The antibody covers a patch of strands and adjoining loops on a tail protein from a viral metagenome, a surface that mixes hydrophobic side chains with polar ones and accessible backbone. All structures and binding outcomes here are computational estimates, and none has been measured.

Target sequence: MGKINVAHPDLVGGAVTALHSHAGGGGGLVSYYAESPGDDSSNSTSWQTKLSLLVEEAGDYLVQWTYELRGSSTTYHRRSRVVHASFGETELANAQMEPRDNAPVEWMACSGFRKVALAVNDTIRIDYCSENATGTAYIRYAAICIIKL

Starting Fv: VH: EVQLQESGPSLVKPSQTLSLTCSVTGDSISEDLWSWIRKFPGNKLEYMGYIYLPSQIYYHPSLKSRISITRDTSKNQHYLQLSSVTTEDTATYYCANNQMPYWGEGTLVTVSA VL: DIVLTQSPATLSVTPGDSVSLSCRASQSIGRYLHWYQQKSHESPRLLIKYPDELESGIPSRFSGSGSGTDFTLSINSVETEDFGMYFCQQGGAGSLTFGGGTKLEIK

Predicted complex (target, then binder):
């Protein structure tokens, strides 16, 4: 087994609970999946990684993600992004949640997809942070699924 | 700009363990993939392996029984250990970031009695 | 492992000459091939990512082409600072591998 696809260590930083791939050649799809469903939080204004998926086979992929984001403050935004990291970083998505008056604890669902050319050892990441250290950003139910086209 | 610097002993005796440190500045090692590569006399390059945060490791199959790559995020360092070395492990050792746009300066390690 | 075969092993030229360096893969690696330059007493420097994307700061006299199994690095009008080793590297399949290198030297 390679890195993620075969004898996975779970994809922790967190609780990665399921990994699988389907090699081509037998008529199946090549896909990779990682998740970090648990609640994590940070008051950092620097990007914190919630979930990262390592690419083990190069090709063109449909990259798909989902997560839920909330904050603890009615004043400061909570931020998230989805990043393709290769020789450099390219943001595939960026989301910033403006707080609601009197109800900062509600979860916002974030999901999307992109067609991306990926190389061996590229990564797809979900990052989050708070706009200000006095606020806390919370993130849960993060998942990334990539399917080779 | 990411900068990488290898350090460790330049001379190691056969059967001992080669231990090297890669110090990284200008970026945090906690969220990326960090590689070790070596160049033999005669200019042959070999990709030795990586540590990918948080805990995923890859080792080249020819080295798998002898190699260990670890890290200390509080010091922003990652480490290479290669056990049971022979003179065939004499090489310049480099660390690099993911996809290897940036390499350290390299450190020559000679294995001899 | 995918074997990358570089040719020629050594290329002796006069500054101003135009040259081409070859890298051949033992199986198709698509466009996932990169080129590095290594001068004496220096670390490898990324020149071209993918066959034809020049890295920032690399002079336009360098160019690359190819896909699948056959790749070429070209230098139009070699300058004295270009002498050194050139390596190809693949990231398309299996373990990352490097070619054996081409030494570009002054005639």

Numbering runs sequentially along each chain rather than following an antibody scheme. Antibody residues are marked heavy or light, and unmarked residues belong to the target. At the start, both chains surround Phe87, heavy CDR3 and light CDR1 and CDR3 meet the stretch from Leu118 to Asp122, and heavy CDR2 lies against Leu54. Each candidate is compared with the parent, meaning the best design so far.

## Candidate 1: light G94D

Should light G94D be adopted, the target is predicted to be held far more weakly. The CDR3 glycine only grazes Val120, and with aspartate the complex cannot be placed reliably. The loop may need glycine's flexibility or small size, but there are no new contacts to check that against.

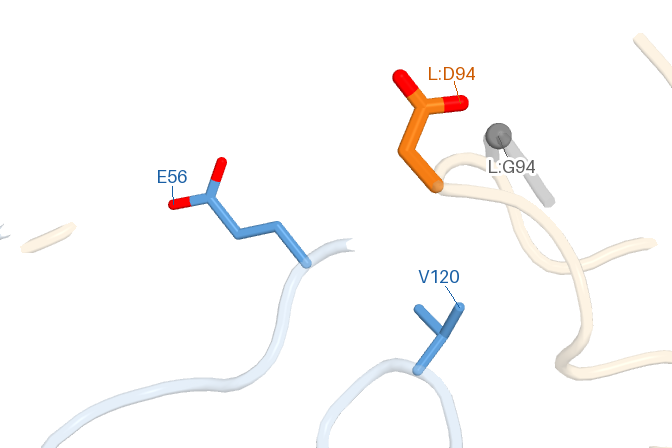
Light G94D, with the old side chain gray, the new one orange and target Glu56 and Val120 blue. Each close-up shows one of several predicted models, with close polar atoms joined by dashes; the description keeps to bonds found in a majority of the models.

## Candidate 2: heavy N98L

The change is heavy N98L, and the predicted hold is looser. The CDR3 asparagine rests against Asn121 and hydrogen-bonds to its backbone. Leucine cannot make that bond and merely brushes Phe87. The pose shifts, and neighbouring heavy Gln99 trades contacts with Ser86, Phe87 and Val120 for a different set.

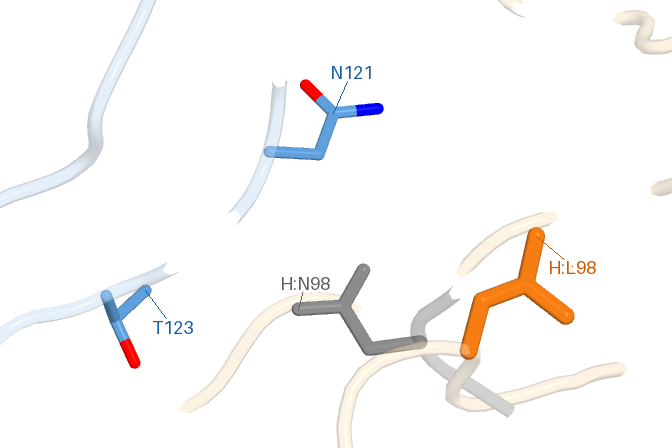
Heavy N98L beside target Asn121 and Thr123.

## Candidate 3: heavy N98Q

Heavy N98Q comes out as a predicted improvement. Glutamine keeps the bond to the Asn121 backbone, adds bonds to Thr123 and the Ala85 backbone, and leans on Ala85. Its extra methylene probably lets the amide reach more partners. Heavy Tyr52 also gains contacts with Ser52 and Leu54. This candidate becomes the parent.

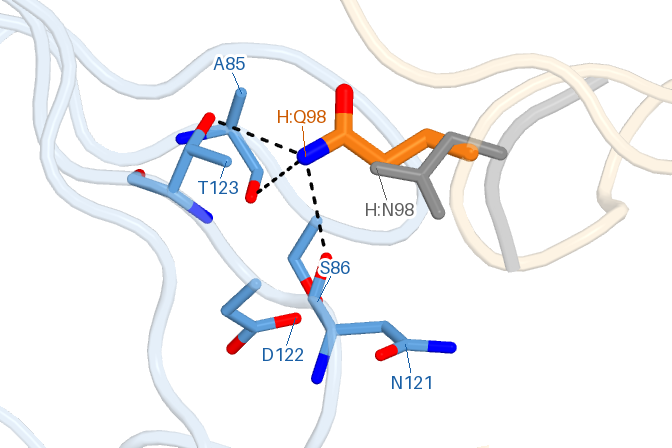
Heavy N98Q among target Ala85, Ser86, Asn121, Asp122 and Thr123.

## Candidate 4: heavy Y52F

With heavy Y52F, the target is expected to be held about equally tightly. Removing this CDR2 hydroxyl loses hydrogen bonds to Ser52, Leu53 and Leu54, while the ring still sits against Ser52, Leu54 and Thr123. Those bonds may do little more than replace bonds to water. The parent keeps its tyrosine.

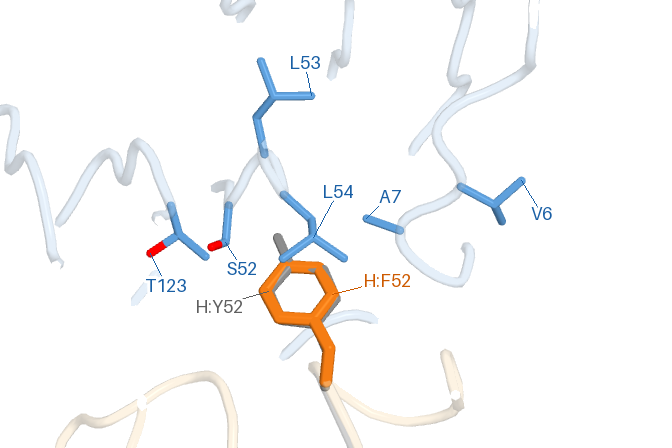
Heavy Y52F with target Ser52, Leu53, Leu54 and Thr123.

## Candidate 5: heavy P54I

The change is heavy P54I, and the modelled hold is neither tighter nor looser. Neither residue makes a lasting contact with the target, which may explain the tolerance. Elsewhere, heavy Ser30 gains a bond to Arg125, while contacts with Leu53 and Leu118 drop away. Proline stays.

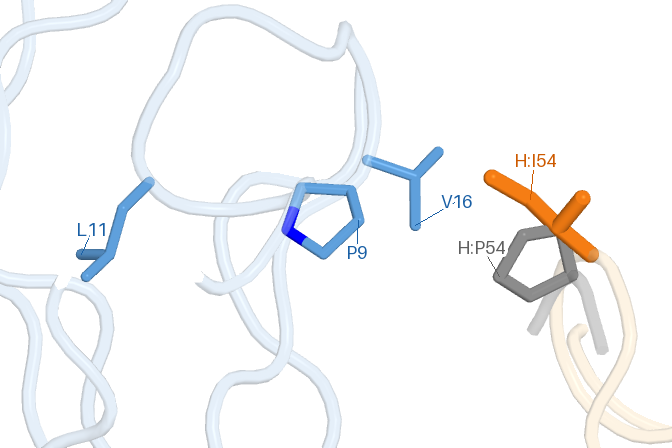
Heavy P54I with target Pro9, Leu11 and Val16.

## Candidate 6: heavy Y52L

Heavy Y52L amounts to a neutral change in predicted binding. Leucine gives up tyrosine's hydrogen bonds and its Ser52 contact but still covers Leu54 and Thr123, and heavy Tyr47 picks up a bond to Asn121. Together with the phenylalanine result, this suggests that hydrophobic packing is enough here. The parent is unchanged.

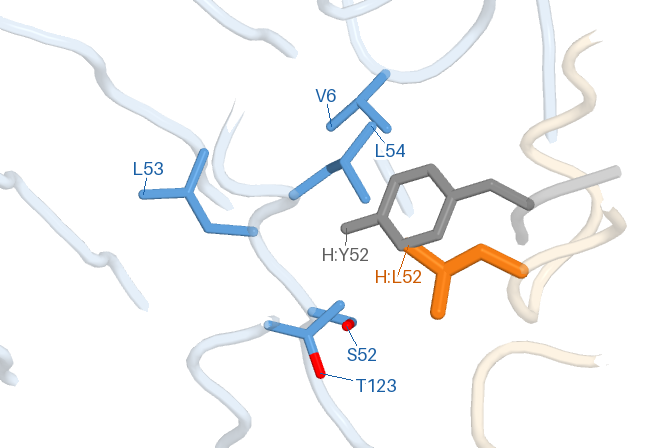
Heavy Y52L beside target Ser52, Leu53, Leu54 and Thr123.

## Candidate 7: heavy E31K

Should heavy E31K be adopted, the target is predicted to be held more tightly. In the parent, this CDR1 glutamate sits near the similarly negative Glu89. Lysine forms a salt bridge there and lies along Arg125, so replacing repulsion with attraction apparently outweighs having two positive charges close together. Heavy Asp32 also gains packing against Arg125, and heavy Leu33 against Leu54. The change is carried forward with heavy N98Q.

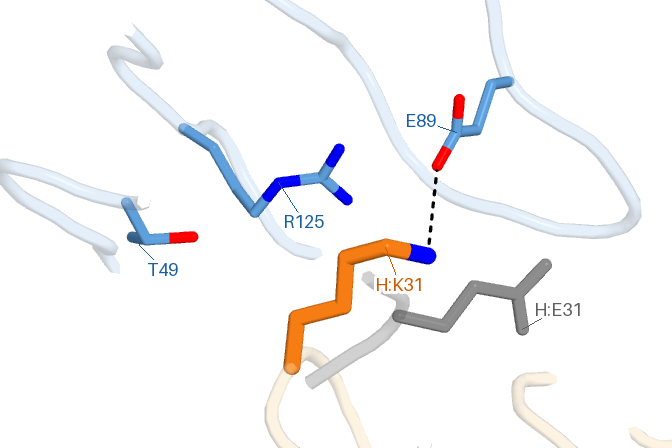
Heavy E31K with target Thr49, Glu89 and Arg125.

## Candidate 8: heavy P54Y

The change is heavy P54Y, and the computed hold is about the same. In the current parent, proline touches Asp10. Tyrosine instead reaches Leu11 and Ser52 and bonds to the Ser52 backbone. Losses elsewhere, including light Leu96 against Val120, may cancel the gain. The change is not kept.

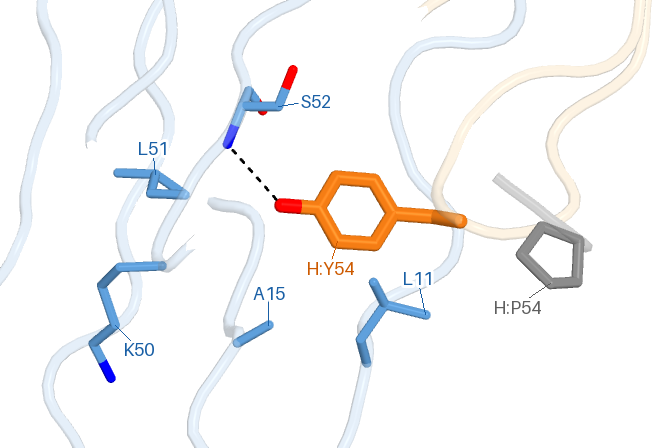
Heavy P54Y, with the old binder laid onto the new pose, near target Leu11, Lys50, Leu51 and Ser52.

## Candidate 9: light G92R

For light G92R, the prediction is a neutral change. The CDR3 glycine's backbone bond to Ala58 disappears, and arginine lands near the positive Lys148. Both look unfavourable, so the contacts do not explain the tie. The parent stands.

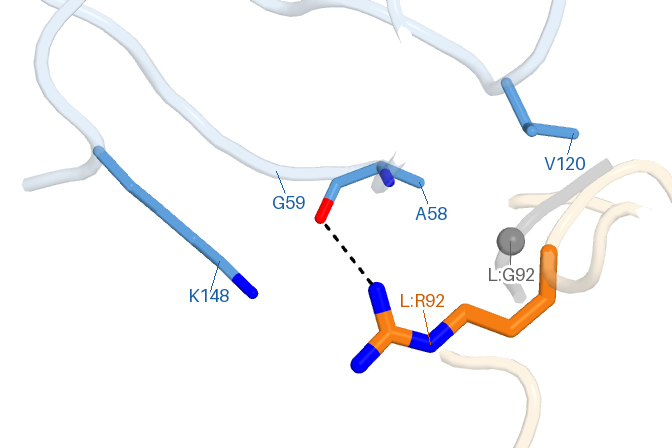
Light G92R among target Ala58, Gly59, Val120 and Lys148.

## Candidate 10: light G92I

If light G92I goes in, the target is expected to be held about as tightly as before. Isoleucine also loses the Ala58 bond and only skims Val120, while light Gly91 loses its backbone bond to Val120. Two dissimilar replacements now suggest that the Ala58 bond is dispensable. Glycine remains.

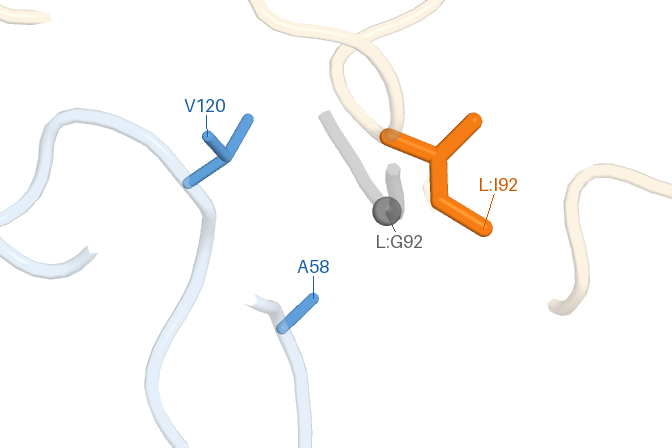
Light G92I with target Ala58 and Val120.

## Candidate 11: light G91R

The change is light G91R, and the predicted grip loosens. Arginine keeps glycine's backbone bond to Val120 and adds another bond to the same backbone, so the contacts alone do not account for the result. Fitting a long, charged side chain here may be costly.

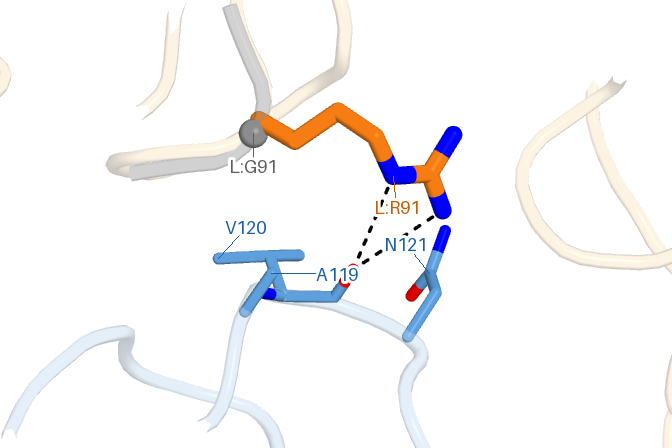
Light G91R beside target Ala119, Val120 and Asn121.

## Candidate 12: light G91Y

Light G91Y works out as neutral for modelled binding. Tyrosine exchanges the backbone bond for packing against Val120 and Asn121. Heavy Gln98 loses its Thr123 bond but gains contact with Ser86, among other rearrangements. The gains and losses seem to balance, and the parent stays.

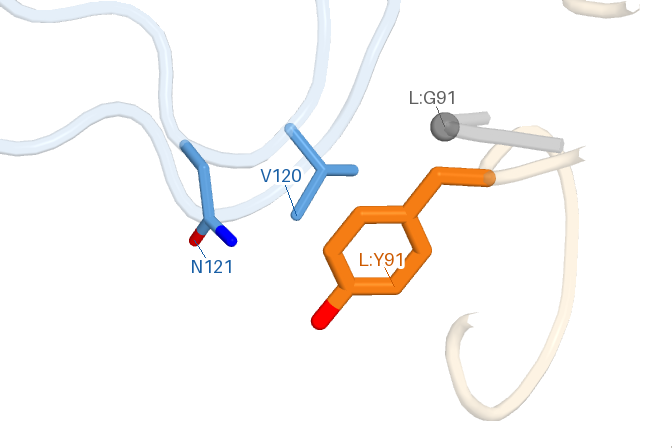
Light G91Y with target Val120 and Asn121.

## Candidate 13: heavy D32S

Should heavy D32S be adopted, the target is predicted to be held far more weakly. Although close to Glu89, the CDR1 aspartate hydrogen-bonds to Thr123 and lies against Arg125 in a salt bridge. Shorter, uncharged serine finds no stable partner. The pose shifts, and heavy Lys31 loses its Glu89 bridge too, suggesting that the aspartate anchors this loop.

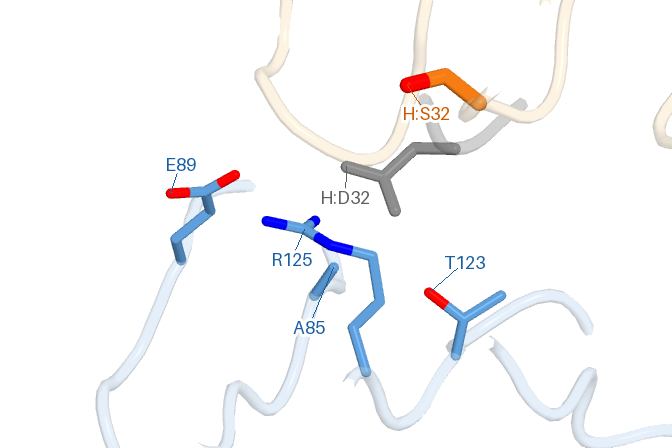
Heavy D32S among target Ala85, Glu89, Thr123 and Arg125.

## Candidate 14: light G91S

The change is light G91S, and the predicted hold is tighter. Serine preserves the backbone bond to Val120, while light Leu96 takes over from heavy Tyr50 in packing against Asn121. Serine adds no target contact of its own, so the reason is uncertain, but a small side chain may steady the loop without crowding it. The change joins the parent.

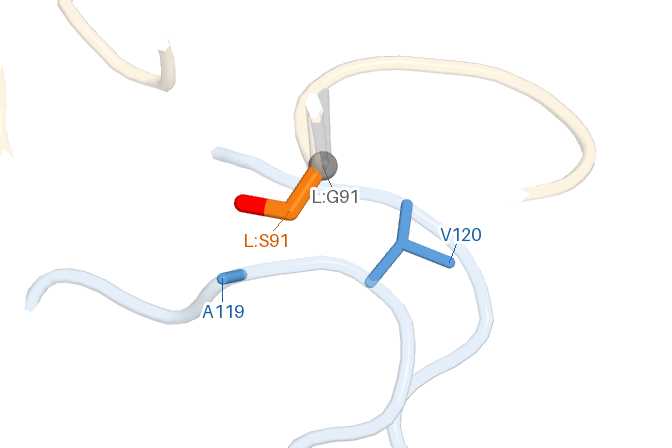
Light G91S beside target Ala119 and Val120.

## Candidate 15: light S91W

Light S91W is a predicted setback. Tryptophan replaces the backbone bond with packing against Val120 and Asn121, heavy Gln98 loses its Thr123 bond, and heavy Tyr50 leaves Leu54. Tyrosine makes a similar trade and only matches glycine, so aromatic packing probably cannot make up for losing serine.

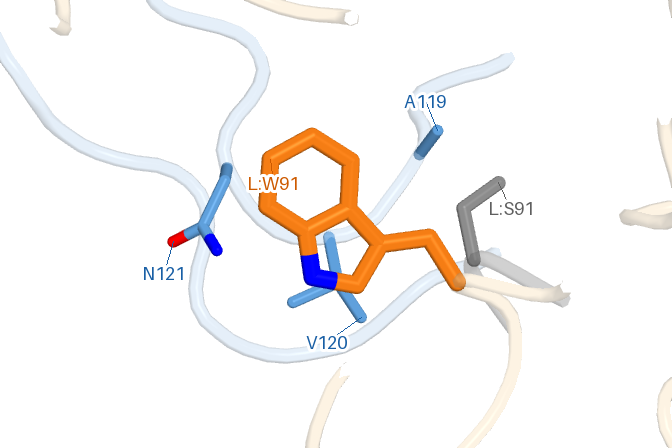
Light S91W with target Ala119, Val120 and Asn121.

## The design and its target

The best design overall is candidate 14, which combines heavy E31K, heavy N98Q and light G91S and is predicted to bind far better than the start.

Final Fv: VH: EVQLQESGPSLVKPSQTLSLTCSVTGDSISKDLWSWIRKFPGNKLEYMGYIYLPSQIYYHPSLKSRISITRDTSKNQHYLQLSSVTTEDTATYYCANQQMPYWGEGTLVTVSA VL: DIVLTQSPATLSVTPGDSVSLSCRASQSIGRYLHWYQQKSHESPRLLIKYPDELESGIPSRFSGSGSGTDFTLSINSVETEDFGMYFCQQSGAGSLTFGGGTKLEIK

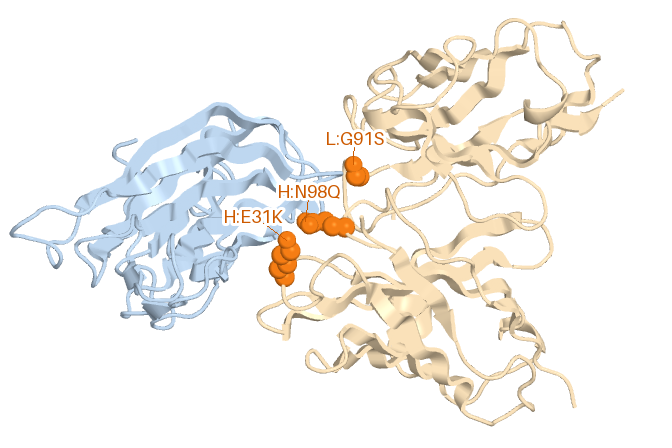
The whole final complex, with the target pale blue, the binder pale orange and side chains that differ from the start as orange spheres.

The predictions favour complementary charges in heavy CDR1, with lysine at heavy 31 facing Glu89 and aspartate at heavy 32 facing Arg125. They also favour an amide at heavy 98 long enough to link Ala85, Asn121 and Thr123, and a small serine at light 91 that keeps the backbone bond to Val120. Heavy 52 accepts aromatic or aliphatic packing, while heavy 54 and light 92 tolerate the replacements tried without benefit.

The modelled interface also includes heavy Gln99 and Pro101 and light His34, Leu46, Lys49 and Tyr50 around Phe87, plus light Tyr32 against Ala58, Leu118 and Ala119, although no candidate tests these positions. The changes the predictions disfavour are leucine at heavy 98, arginine or tryptophan at light 91 and, most strongly, aspartate at light 94 or loss of the carboxylate at heavy 32.